A loop tyrosine, lying just ahead of a pair of closely spaced cysteines, marks the binding site on the target, a glutaredoxin domain-containing protein from Ascomycota. The binder is a helical miniprotein of 88 residues. All structures and binding effects described here are computed rather than measured.

Target sequence: MSSAKAKAQNIIDQNGVAVFSKSYCPYCKATKELLSKSGAKFYALELDQIDDGADIQNALAEMTSQRSVPNIFINKQHIGGNSDLQALKKDDLKSKLTAASAL

Starting binder: GLSPREQRRLRRLLLREFRQGRLPDARQIVREFAPHLSPEEQRELIRLLEMQFEDFDFGGNERMIEAFADDVIEMIAEMMAEARRRRQ

Backbone model:
């Protein structure tokens, strides 16, 4: 397992909600806004602000078939991107966040 | 979306501007690379590009500049793909 893949997996495993993000991405900002408004605890890693961010993004693409950010995990489950998160009904999102101990 | 030739051309344009500390004209980009989007879709894409350009940190290293250009291209391609899905 590459160091980038191990780092990505550790972040997914250690956080109820993990968002792999870029600080300038409007869709990433929308994801964080929805999670904050839902009262969610979440960890966001800004890939554009760390030296190995590109390596981590490549690892996520291999693990999930999704290269794009935001790349969102709740309770270790890959949710997808912003459109996938926004498509969850409010009760379904709340249920997932509760299961992740993120409320 | 964007053909490989269009992506290479857009990438060269973006990198040239970003390396010199300049922000490309979002309206020009959309007119040149996404002219088939509806007027409403073009306005939305312009707004998203301007938001993304506003937050770009020119103090970043070359790798970050290249990744930003690739992210801009990806956002345009995603918007074009989303527009096609709405028409189905």
């Amino acid at each position: 397992m590459s160091s980038a893949k191990a780092k990505a997996q550790n972040i997914i495993d250690q956080n109820g909600v993990a968002v792999f993000s870029k600080s300038y991405c409007p869709y990433c900002k929308a994801t964080k806004e929805l999670l904050s408004k839902s009262g969610a605890k979440f960890y966001a890693l800004e890939l554009d602000q760390i030296d190995d961010g590109a390596d981590i993004q490549n690892a996520l693409a291999e693990m999930t078939s999704q290269r794009s950010v935001p790349n969102i995990f709740i309770n270790k489950q890959h949710i997808g991107g912003n459109s996938d998160l926004q498509a969850l009904k409010k009760d379904d999102l709340k249920s997932k966040l509760t299961a992740a101990s993120a409320l | 979306g964007l053909s490989p030739r269009e992506q290479r051309r857009l990438r060269r344009l973006l990198l040239r501007e970003f390396r010199q500390g300049r922000l490309p004209d979002a309206r020009q980009i959309v007119r040149e690379f996404a002219p088939h989007l509806s007027p409403e879709e073009q306005r939305e894409l312009i707004r998203l590009l301007e938001m993304q350009f506003e937050d770009f940190d020119f103090g970043g290293n070359e790798r970050m500049i290249e990744a930003f250009a690739d992210d801009v291209i990806e956002m345009i391609a995603e918007m074009m793909a989303e527009a096609r899905r709405r028409r189905q």

At the outset, binder helix 3 lays Leu48, Met51, Gln52 and Asp55 across a patch formed by target Tyr24, Pro26 and Tyr27. Helix 4 contributes Phe68, Asp71, Glu74 and Met75. Each round changes the binder and compares it with the parent sequence, the best design up to that point.

In round 1, the p.Asp71Leu/p.Glu74Gln variant is predicted to perform worse than the parent sequence. On helix 4, Asp71 forms a salt bridge with target Lys22 and a hydrogen bond with target Tyr24, while Glu74 rests against target Ser68. The variant has no reliable pose. Leucine can make neither polar bond, a plausible cause, although the two changes are not separated.

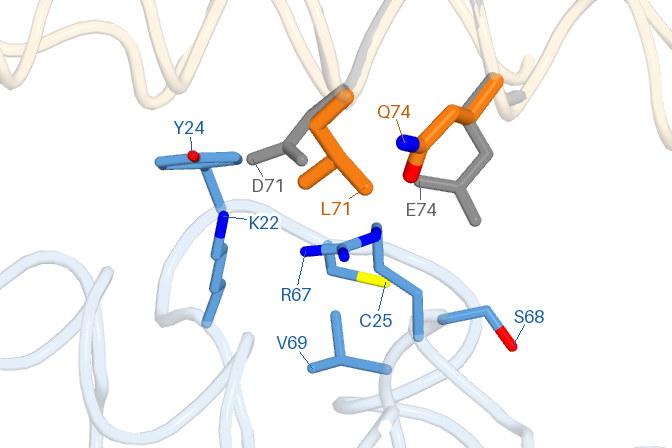
The p.Asp71Leu/p.Glu74Gln variant is laid onto the earlier pose near target Lys22, Tyr24 and Ser68, with old side chains gray, new ones orange and target residues blue. Each close-up shows one of several predicted models, with close polar atoms joined by dashes; the text follows the consensus of the predictions, so the two can differ.

In round 2, the computed effect of p.Phe68Tyr is a decrease in binding. Phe68, on helix 4, packs against target Tyr24, and with tyrosine in its place the binder cannot be positioned with confidence. The added hydroxyl may lack room or a hydrogen-bonding partner.

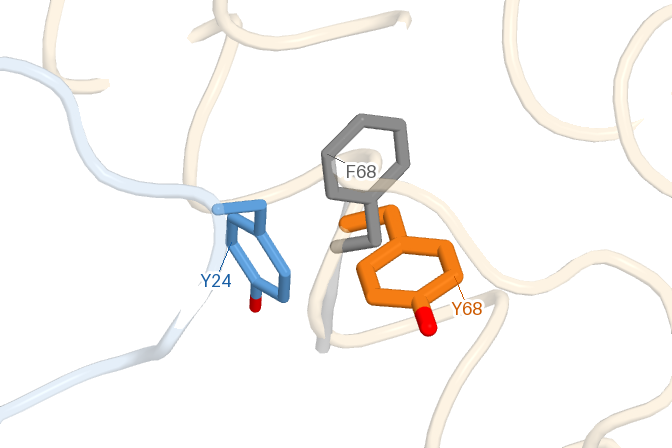
The p.Phe68Tyr variant is laid onto the earlier pose beside target Tyr24.

In round 3, predicted affinity falls after p.Met64Leu. Met64, on helix 4, only grazes target Asp48, yet the leucine variant yields no dependable pose. So marginal a contact does not explain the loss.

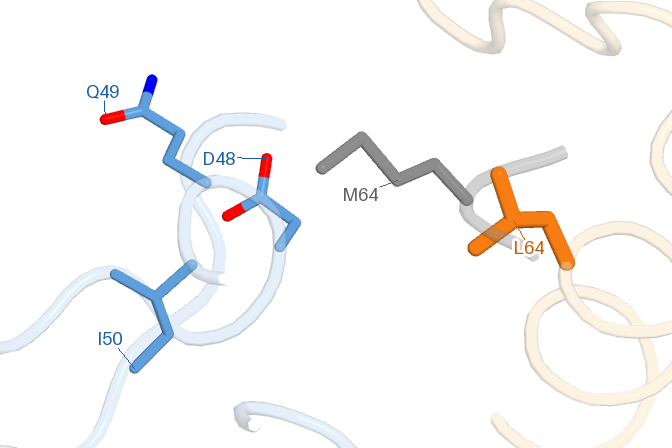
The p.Met64Leu change is shown with target Asp48, Gln49 and Ile50.

In round 4, the p.Met51Glu/p.Arg63Thr variant is expected to bind worse. Met51 of helix 3 lies on target Pro26, and Arg63 of helix 4 brushes target Asp51. The new pose is uncertain. A carboxylate is a poor partner for a nonpolar proline ring, but the loss of the arginine may also contribute.

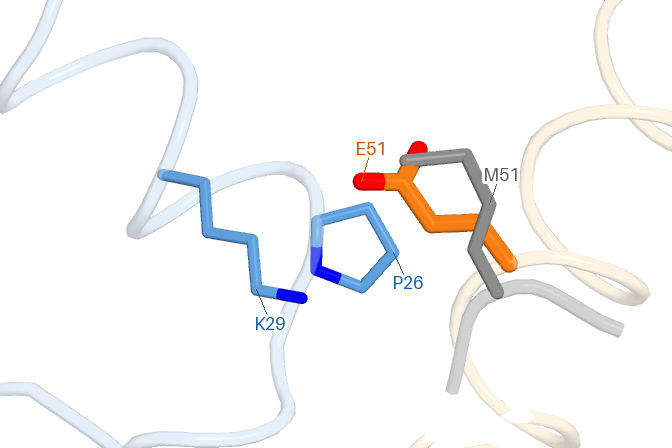
The p.Met51Glu change is shown with target Pro26 and Lys29.

Round 5 tests p.Leu23Ile/p.Glu74Ala/p.Ala81Arg, which is modelled as performing worse than the parent sequence. Neither Leu23, in a binder loop, nor Ala81, on helix 4, touches the target consistently. Alanine at 74 removes most of the side chain that meets target Ser68. No reliable pose emerges, and the cause cannot be assigned to one change.

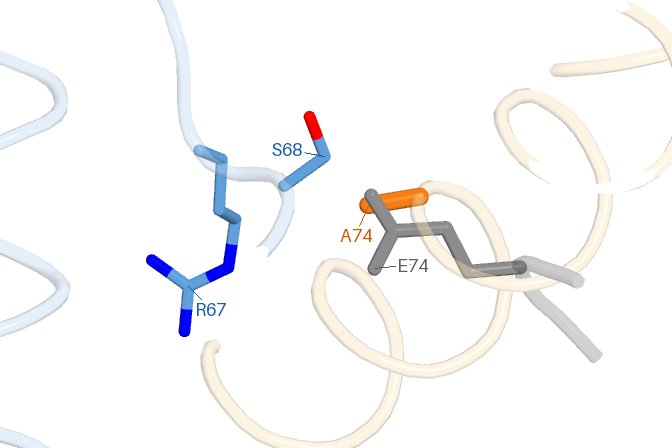
The p.Glu74Ala change is shown with target Arg67 and Ser68.

In round 6, p.Gln52Met produces a large increase in predicted binding. Methionine packs on target Tyr24 and Pro26, just as glutamine does from this helix 3 position. The gain probably comes from replacing a polar amide with a flexible, nonpolar side chain better suited to the two rings. It comes even though Asp71 stops packing on target Lys22, keeping its salt bridge, and Glu74 leaves target Ser68. The variant becomes the parent sequence.

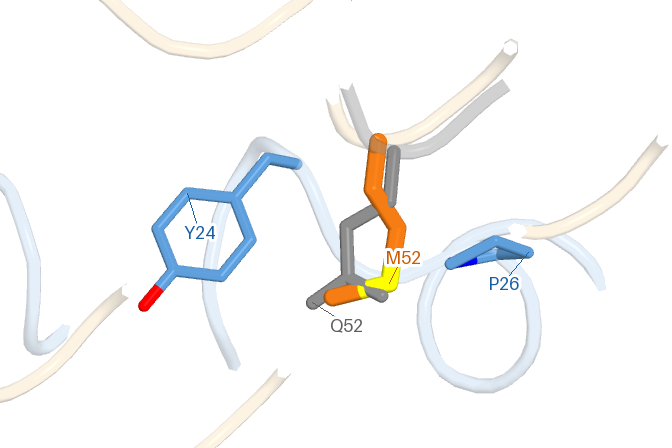
The p.Gln52Met change is shown with target Tyr24 and Pro26.

In round 7, computed affinity drops sharply after p.Asp55Pro/p.Asp71Glu/p.Glu82Lys. In the parent sequence, binder Asp55 packs on target Tyr24 and pairs with target Lys29, Asp71 bonds to target Lys22 and Tyr24, and Glu82 on helix 4 has no steady contact. The variant cannot be placed reliably. Proline may distort helix 3, and the longer glutamate may overshoot the partners of Asp71.

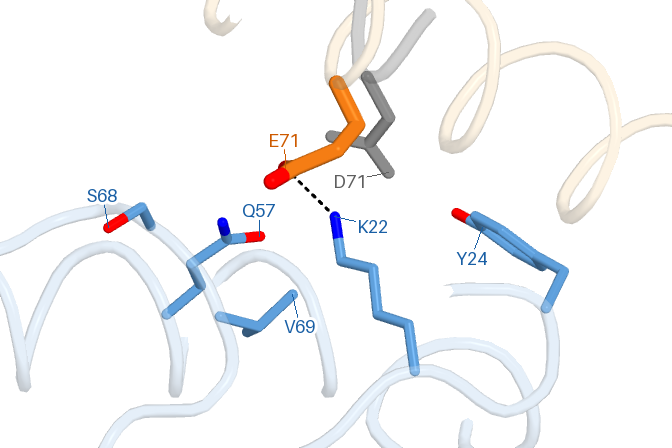
The p.Asp71Glu change is shown with target Lys22, Tyr24 and Gln57.

In round 8, the p.Ala67Leu variant is predicted to bind worse. Alanine and leucine alike make only glancing contact with target Tyr24 from this helix 4 position. The extra nonpolar bulk gains no packing, but the contacts do not show why it is penalized.

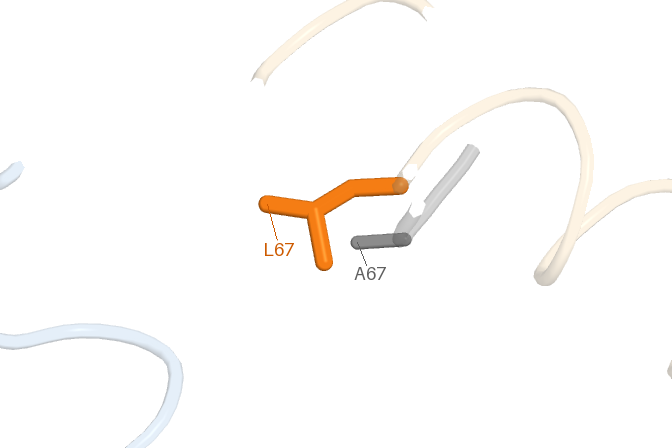
The p.Ala67Leu change is shown, with no target residue near enough to be drawn.

In round 9, p.Met52Ile/p.Glu74Asn is expected to perform far worse than the parent sequence. Met52 covers target Tyr24 and Pro26, whereas Glu74 now has no steady partner, and the variant has no trustworthy pose. Isoleucine is nonpolar but branches close to the backbone, so it may fit the rings less well than methionine. An effect of Asn74 is not excluded.

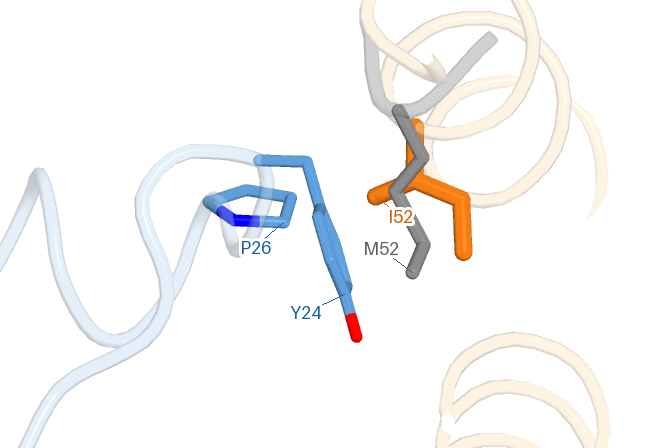
The p.Met52Ile change is shown with target Tyr24 and Pro26.

In round 10, the modelled effect of p.Leu48Met/p.Ala67Leu/p.Asp71Glu is a large decrease in binding. The binder adopts a different pose. Position 48 on helix 3 loses target Pro26, and Leu67 moves onto that proline from the edge of target Tyr24. Glu71 packs on both rings but lacks the salt bridge to target Lys22 and the hydrogen bond to Tyr24. Those lost bonds may matter, although Leu67 is already unfavorable alone.

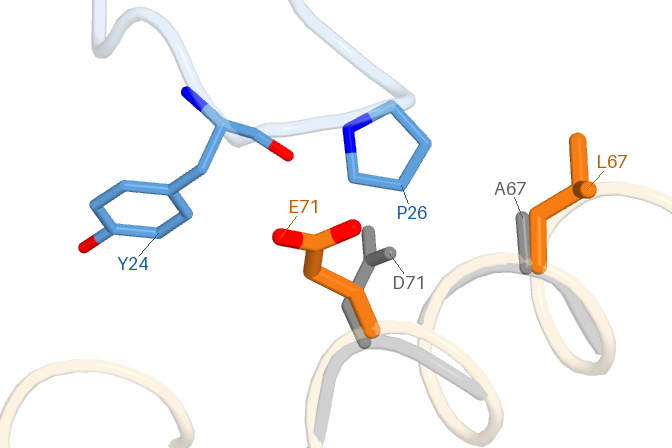
The p.Asp71Glu and p.Ala67Leu changes are shown with target Tyr24 and Pro26, with the old binder laid onto the new pose.

In round 11, predicted affinity declines steeply after p.Leu48Lys/p.Arg63Tyr. Leu48 packs on target Pro26, and Arg63 makes a faint contact with target Ala54. The variant's placement is uncertain. Lysine would bring a charge to a nonpolar contact, a likely cost, though the tyrosine may share responsibility.

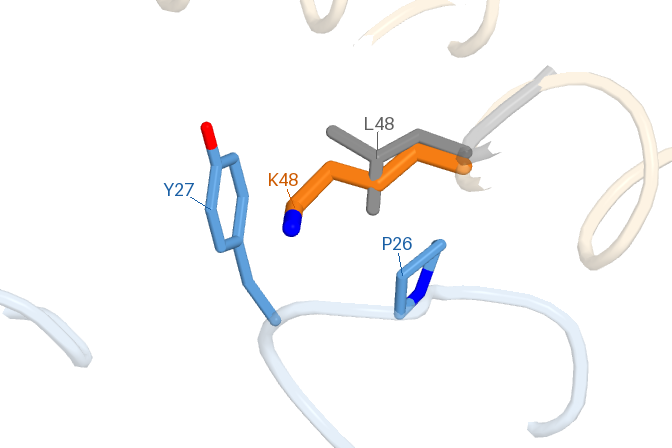
The p.Leu48Lys change is shown with target Pro26 and Tyr27.

In round 12, the p.Met75Val variant is expected to bind about as well as the parent sequence. Met75 on helix 4 reaches target Pro26 and Tyr27, while the shorter valine keeps only Tyr27. New packing of binder Asp71, Glu74 and Glu78 on target Lys22, Ser68 and Tyr27, respectively, may compensate. The parent sequence is retained.

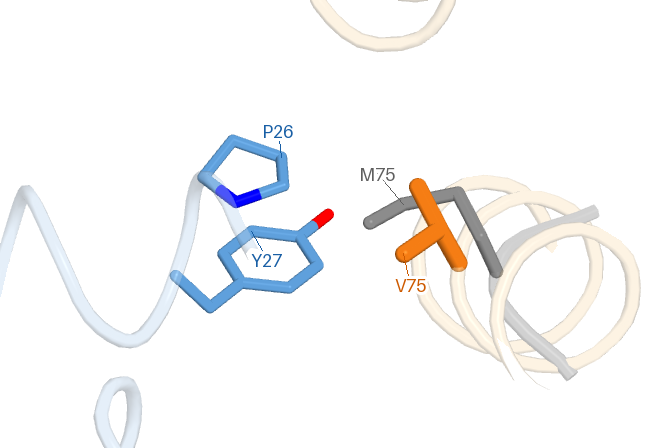
The p.Met75Val change is shown with target Pro26 and Tyr27.

In round 13, p.Phe68Met is computed to perform worse than the parent sequence. Methionine still packs on target Tyr24, and binder Leu48 gains contact with target Tyr27. Together with round 2, this suggests that Tyr24 is best matched here by a flat, wholly nonpolar ring.

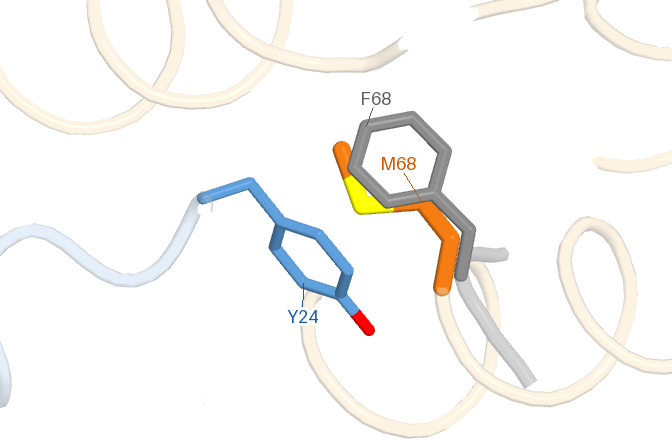
The p.Phe68Met change is shown with target Tyr24.

In round 14, p.Glu74Asp/p.Met75Val gives an increase in predicted binding. Asp74 lightly touches target Ser68, where glutamate has no steady contact, and Val75 keeps both target Pro26 and Tyr27. Binder Glu78 gains packing on Tyr27 and a hydrogen bond to target Ser83, and Asp71 again packs on target Lys22, while Met51 leaves Pro26. Because valine alone is neutral, the shorter acid appears to make the difference, at least alongside Val75, perhaps by letting helix 4 settle closer. Both changes are carried forward.

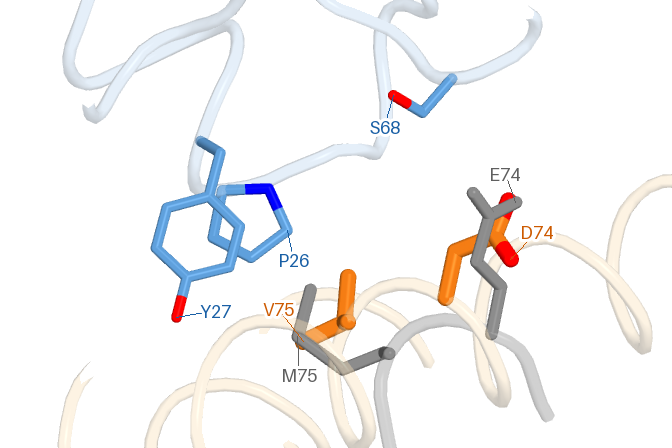
The p.Glu74Asp/p.Met75Val changes are shown with target Pro26, Tyr27 and Ser68.

In round 15, modelled affinity rises after p.Asp55Lys/p.Ala67Ser/p.Asp70Leu. Lys55 keeps the packing on target Tyr24 but gives up the salt bridge to target Lys29. Unlike the barely engaged alanine, Ser67 hydrogen bonds to target Lys22 and Gln57 and makes a backbone hydrogen bond with target Arg67. Leu70 on helix 4 packs on that arginine, where aspartate has no steady contact. Binder Asp71 and Asp74 both gain salt bridges to the same arginine, and Asp71 also bonds to target Gln57. This wider polar network plausibly explains the gain, though no change is isolated. All three enter the parent sequence.

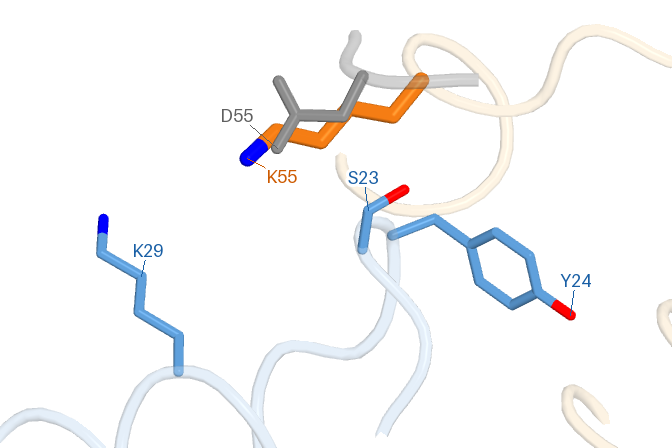
The p.Asp55Lys change is shown with target Ser23, Tyr24 and Lys29.

In round 16, the p.Glu32Arg/p.Leu48Met variant is predicted to bind better. Position 32 on helix 2 has no steady target contact with either residue. Met48 extends the packing of leucine from target Pro26 to Tyr27, and binder Glu82 gains a hydrogen bond to Tyr27. The longer side chain may help, but a contribution from Arg32 remains possible. Met48 also occurs in the poor variant of round 10, so its value may depend on the accompanying changes. Both changes are kept.

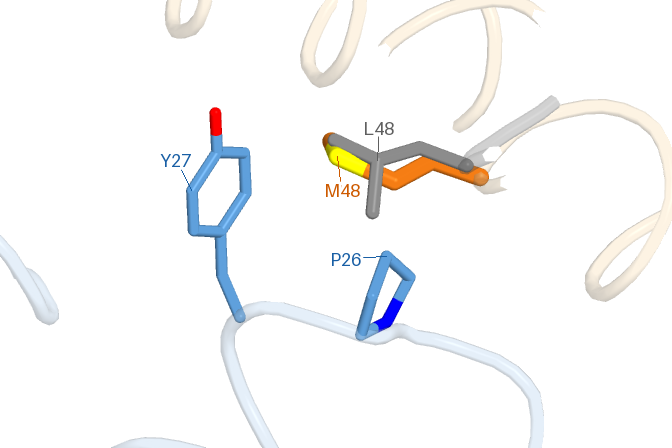
The p.Leu48Met change is shown with target Pro26 and Tyr27.

This variant is the best design overall, with a confidently modelled interface and far better predicted binding than the starting binder.

Final binder: GLSPREQRRLRRLLLREFRQGRLPDARQIVRRFAPHLSPEEQRELIRMLEMMFEKFDFGGNERMIESFALDVIDVIAEMMAEARRRRQ

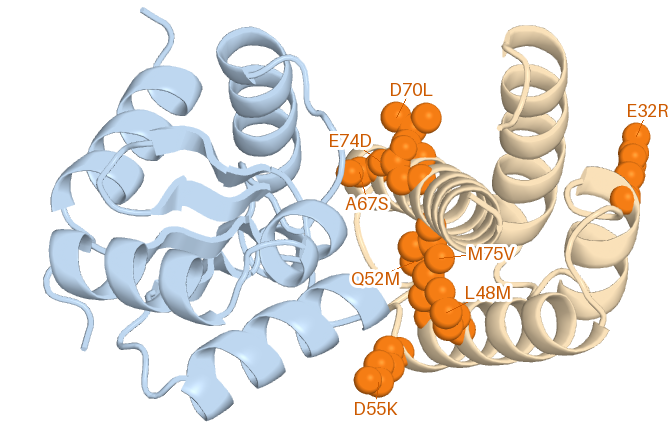
The whole final complex is shown with the target pale blue, the binder pale orange and side chains that differ from the start as orange spheres.

The predictions favor nonpolar cover for target Tyr24, Pro26 and Tyr27. Methionine at binder position 52 gives the clearest single gain, and phenylalanine is preferred at 68. Met48 and Val75 extend the cover to Tyr27, while Lys55 and the loop residue Phe56 also lie against Tyr24.

Around target Lys22, Gln57 and Arg67, the predictions favor short polar side chains: serine at binder position 67 and aspartate at 71 and 74, with Leu70 alongside the arginine. At the margins, binder Arg63 pairs with target Asp55, and Glu78 and Glu82 hydrogen bond to target Ser83 and Tyr27, respectively.

The predictions disfavor leucine at binder positions 64 and 67, and tyrosine or methionine at 68. On the weaker evidence of combined changes, they also argue against a charge at 48 or 51, isoleucine at 52, proline at 55, replacing Asp71 and removing the acid at 74.